An aspartate lies on a helix of the addiction module killer protein from Halobacteriovoraceae, its charge set among exposed aliphatic side chains. That helix and the protein's N-terminal strand form the site for a 66-residue minibinder. All structures here are modelled, and every effect on binding is a prediction drawn from them rather than a measurement.

Target sequence: MKIIKSSKFHKWYKKIDLTQKIQADVRITRILVDSHFGVFKKIDDIYELKFKTGLRVYYSFDGLQLILLLNGGRKNTKRDQNNDIEQAKVIYEEYLNGKSI

Starting binder: QEYEEIEVDVTGGTRKERMLRALAQIVRRLKGMIDLDELIDMVYEEAKEDGVTKAELERAVEKKLQ

This is the structural model for those sequences.
Amino acid sequence: MKIIKSSKFHKWYKKIDLTQKIQADVRITRILVDSHFGVFKKIDDIYELKFKTGLRVYYSFDGLQLILLLNGGRKNTKRDQNNDIEQAKVIYEEYLNGKSI
Amino acid sequence: QEYEEIEVDVTGGTRKERMLRALAQIVRRLKGMIDLDELIDMVYEEAKEDGVTKAELERAVEKKLQ
């Protein structure tokens, strides 16, 4: 099973400290381990991981692959959160379109 | 394509065995950033609720790094 990271998610991951990297990696691993059977969608919903710090990671699936789309900032307004969800959907659609060429 | 891929082995075995293999891969990816024993401690603290022990994680890491 593969994790696919968008460039926006990757830029965020490079900036966070090691404690946050470990926390994110373990939680993402738990999703994969618990979802390895039959998590299979043609058009995946956008899912949200919430951290105790207020950080958010948006993700989706493409078959057996976990697509890491983007993070929301540590302190988001409702307007910023809505913008982040819409951006995650755009990134996911661009990923799906790019793989079909 | 503006994305990165990471292969994760989450197939086969019990949930605990799958978790241990994937956690050991996290340690391998992040080794060299701090002392290895300290890294293992930090990963264990995040994953102990998954029913893994530190000794099990240490063994999985040792196997992964060979």

The aspartate is the target's D25, which forms a salt bridge with the binder's R29. The binder's first two helices cover the target helix from L18 to D34, while its N-terminal segment pairs with the target strand. Each variant carries swaps in the binder and is compared with the working design, the best found up to that point.

With I6→L + E7→Y, predicted binding is stronger. L6 keeps the backbone hydrogen bond to the target's I3, and its packing moves from the target's K5 to I3, a plausibly better partner for a hydrophobic side chain. Y7 only grazes the target's K2, against which the glutamate rested. The effects cannot be separated, and both swaps enter the working design.

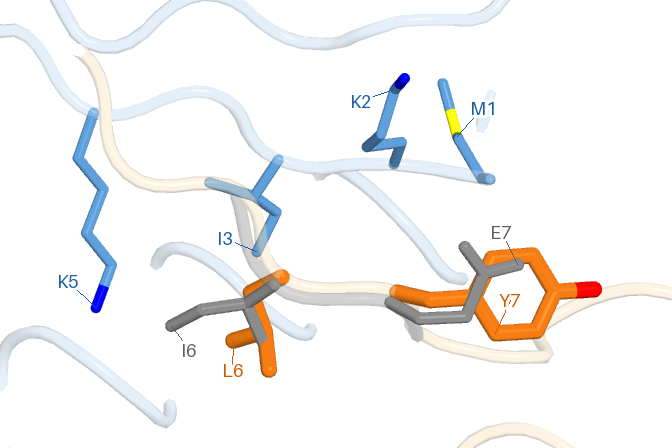
I6→L + E7→Y beside target M1, K2, I3 and K5, with old side chains gray, new ones orange and target residues blue. The close-ups each come from a single predicted structure, whose polar contacts are dashed; the description keeps to bonds found in a majority of the models.

The variant Y3→F + V43→Q is predicted to bind far worse, and the model cannot place it reliably. Y3 had lain against the target's I4, S6 and Y95, hydrogen bonding to the Y95 backbone, while V43 covered the target's I22. Losing the hydroxyl or making a hydrophobic contact polar could each be responsible.

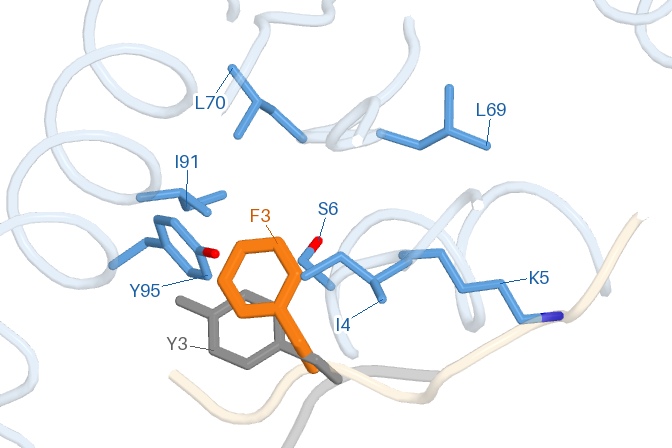
Y3→F with target I4, S6, I91 and Y95.

A22→F + D50→W leaves predicted binding about the same. F22 reaches beyond the target's T29 to L32 and V33, and W50 trades a salt bridge with the target's R30 for packing on V26, T29 and R30. The binder's L6 and V10 lose contacts, so gains and losses may cancel. Neither swap is kept.

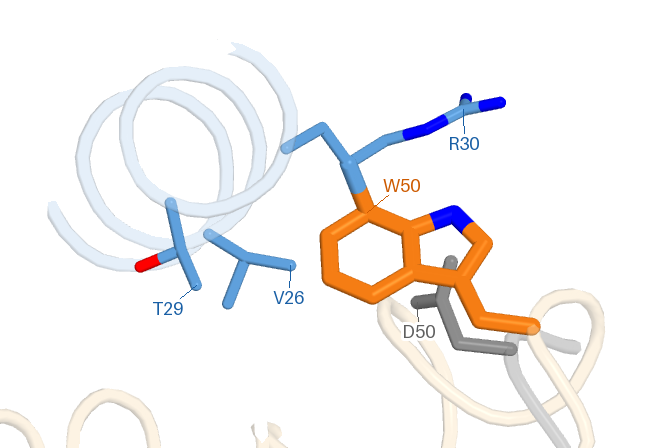
D50→W with target V26, T29 and R30.

By the model, E2→H is about as likely to bind as the working design. The glutamate's backbone hydrogen bond to the target's S7 gives way to a glancing contact, suggesting that little depends on it. E2 stays.

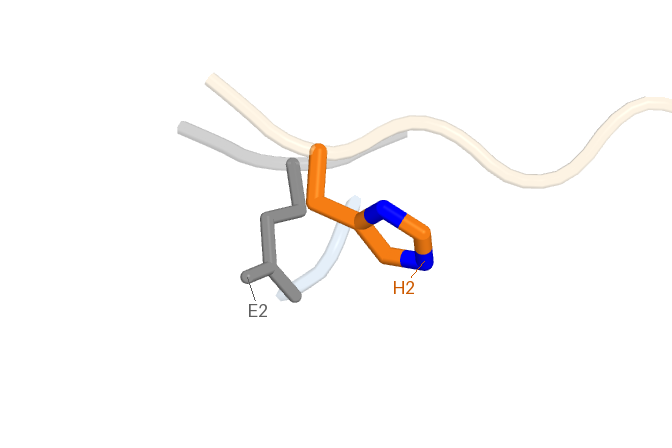
E2→H, with no target residue near enough to be drawn.

Predicted binding is far stronger with I26→T. Isoleucine lay against the target's D25 and V26, whereas threonine touches only D25, and a smaller, polar side chain may be a better neighbour for that carboxylate. Farther away, the binder's Q1 settles against the target's S6 and hydrogen bonds to the backbone of S7 and K8, although the binder's E4, V8 and V10 lose contacts. T26 is carried forward.

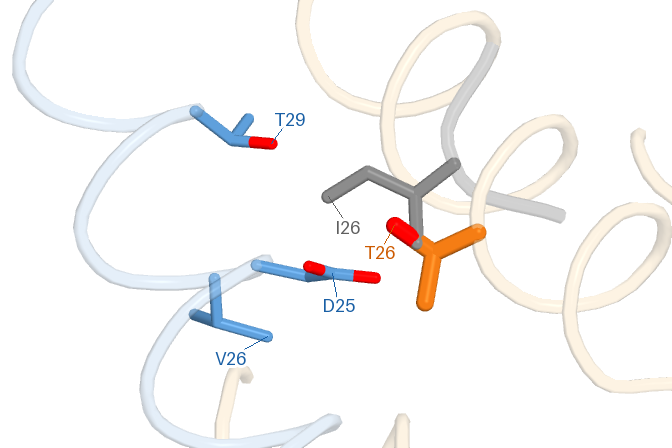
I26→T with target D25, V26 and T29.

E46→A + K54→L makes the design far less likely to bind, by the model. E46 spanned the target's I22, Q23 and V26 and made a backbone hydrogen bond to its R30; alanine retains only V26. Position 54 has no lasting target contact with either residue, so the truncation is the likelier cause, though it is not tested alone.

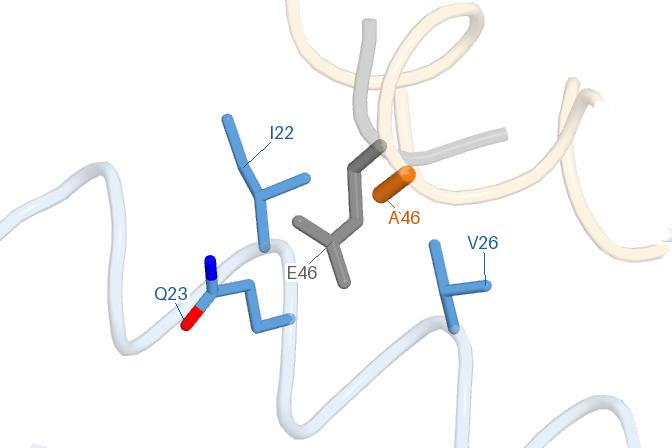
E46→A with target I22, Q23 and V26.

For M19→H + V43→Y, predicted binding is far weaker, and no dependable binding mode emerges. M19 had rested on the target's T29 and V33, and V43 on its I22. Rigid rings may fit poorly where a flexible chain and a compact one sat.

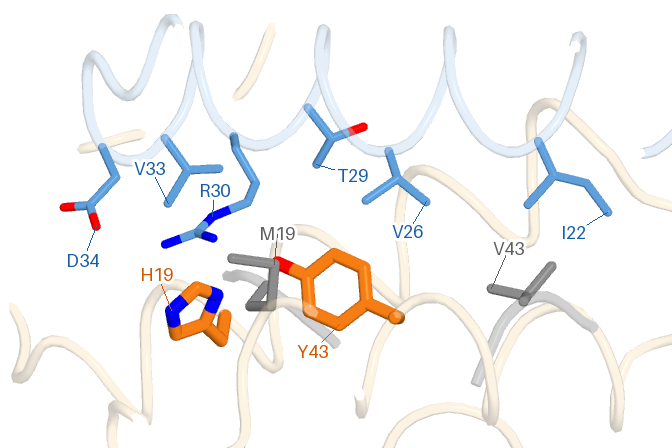
M19→H + V43→Y with target I22, T29 and V33.

Q1→Y + T26→N is predicted to bind far worse. Y1 leans on the target's I91 and E94 but gives up the glutamine's hydrogen bonds to S7 and K8. N26 stays against the target's D25 and adds a hydrogen bond to T29. The lost N-terminal bonds are a plausible cause, but asparagine may also suit its position less well than threonine.

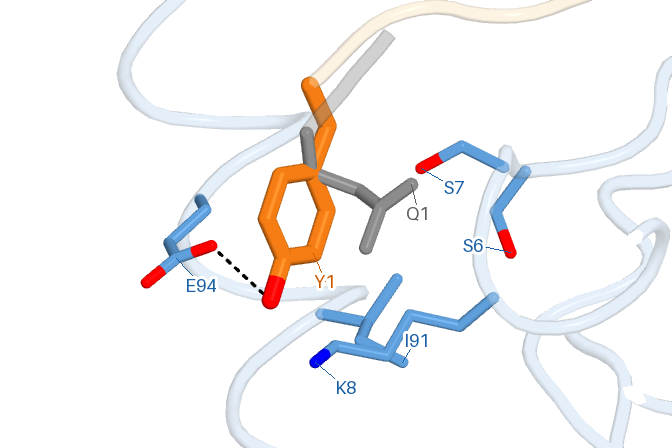
Q1→Y with target S7, K8, I91 and E94.

The single swap A22→V gives far weaker predicted binding. Both residues touch the target's T29, yet the binder's Q1 loses its hold on the target's S6, S7 and K8. The local contacts do not explain this. Since phenylalanine was tolerated here alongside W50 in an earlier background, branching near the helical backbone may matter more than size.

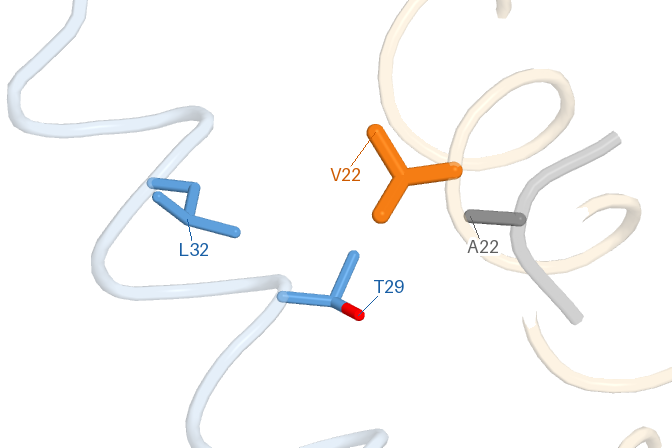
A22→V with target T29 and L32.

With Y3→R + L30→R, the binder is far less likely to bind, by the model, and its position on the target shifts. R3 abandons the tyrosine's packing on the target's I4, S6 and Y95. The arginine at binder position 30 gains a salt bridge to the target's D25 and a hydrogen bond to Y13, but leaves L18. The new polar bonds apparently cannot make up for the lost packing.

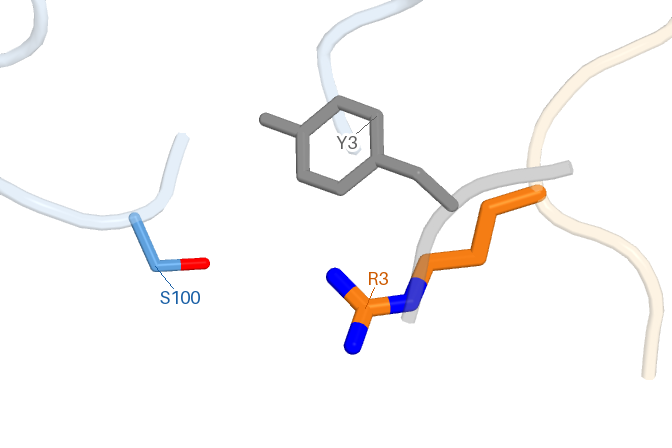
Y3→R with target S100, the old binder overlaid on the new pose.

Predicted binding is far weaker for E4→Q + R15→K. Q4 preserves the backbone pairing with the target's K5, and K15 preserves the salt bridge to its D34, so the contacts offer no clear explanation. Removing a negative charge beside a lysine-rich strand could contribute.

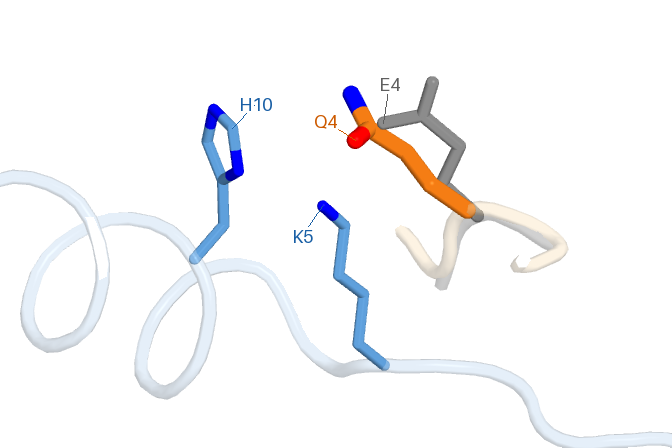
E4→Q with target K5 and H10.

The model predicts that R18→W + M19→I binds far worse. W18 keeps the arginine's contact with the target's V33 and adds F37, but I19 no longer reaches the target's T29, and the binder's Q1 loses its bonds to S7. The extra aromatic contact does not appear to offset these losses.

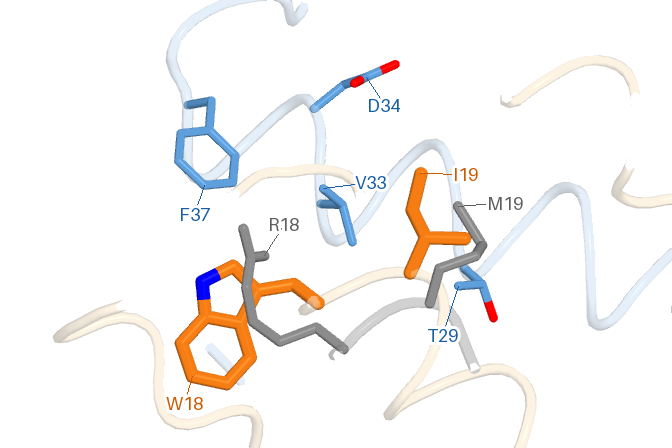
R18→W + M19→I with target T29, V33 and F37.

Y3→I + M42→K weakens predicted binding. I3 touches the same target residues as tyrosine did, though with a smaller surface. K42 retains only the target's I22, leaving L18 and T19, and brings a charge to a hydrophobic patch. Either swap could account for the decline.

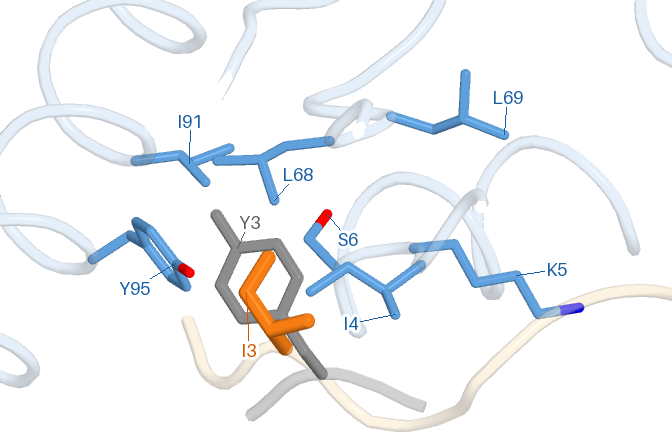
Y3→I with target I4, K5, S6 and Y95.

The variant I34→T + M42→I is predicted to bind better. T34 still rests on the target's L18, I42 narrows the methionine's contacts to the target's I22, and the binder's L30 now meets I22 too. Lysine at position 42 had the same single partner, so any advantage there may lie in a compact, uncharged side chain, though T34 could equally be responsible. Both swaps join the working design.

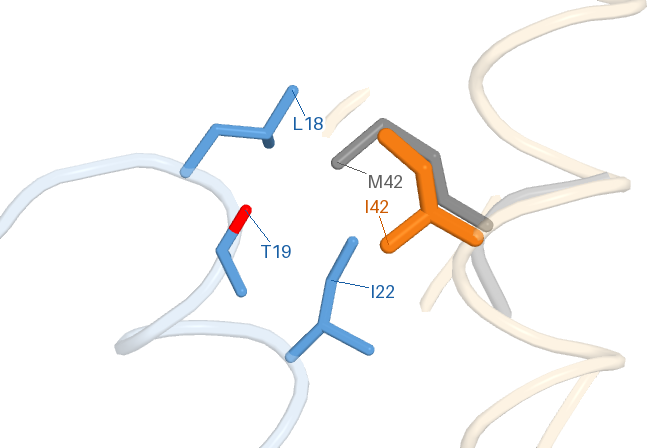
M42→I with target L18, T19 and I22.

L6→N + M19→Q is far less likely to bind, by the model. L6 had a backbone hydrogen bond to the target's I3 and packed against I3 and I28, whereas N6 hardly meets the strand. Q19 keeps the target's V33 but loses T29. Both swaps put amides on largely nonpolar surfaces, which probably suits neither.

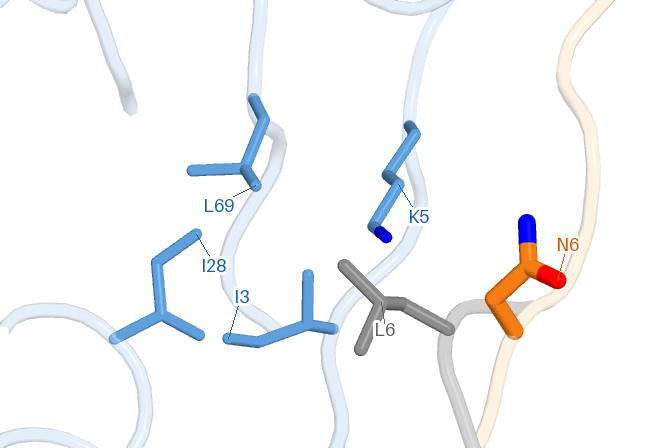
L6→N with target I3, K5 and I28.

With L30→V, predicted binding is far weaker. Leucine reached the target's L18, K21 and I22, while the shorter valine merely brushes D25, and the binder's Q1 again loses contacts. As this swap is made alone, it suggests that the position needs leucine's reach.

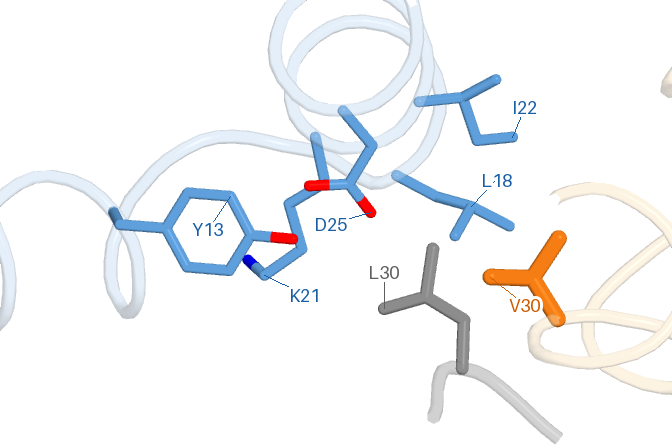
L30→V with target L18, K21, I22 and D25.

The best design overall carries I6→L + E7→Y + I26→T + I34→T + M42→I. It is predicted to bind far better than the starting binder, and its interface is modelled with confidence.

Final binder: QEYEELYVDVTGGTRKERMLRALAQTVRRLKGMTDLDELIDIVYEEAKEDGVTKAELERAVEKKLQ

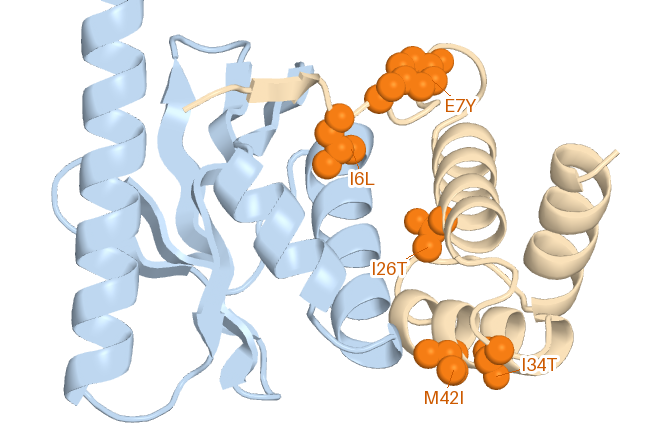
The final complex, with the target pale blue, the binder pale orange and side chains that differ from the start as orange spheres.

Along the target strand, the predictions favor backbone pairing supported by three binder residues: glutamine at 1 to hydrogen bond with the target's S7 and K8, tyrosine at 3 against its I4 and Y95, and leucine at 6 against its I3 and I28. Along the target helix, they favor nonpolar cover for L18 and I22 from binder L30, I42 and V43, a flexible methionine at 19 across T29 and V33, and the long E46 side chain over I22 to V26. The target's D25 is best served, in these models, by a small polar threonine at 26 beside the R29 salt bridge, while binder R15 and D50 pair with the target's D34 and R30.

The clearest things to avoid are valine at 22 or 30 and a return to isoleucine at 26, since single swaps isolate those preferences. Paired swaps argue, less directly, against replacing Y3 or M19, truncating E46, or placing polar or charged groups on the hydrophobic patches, where even a new salt bridge does not rescue predicted binding.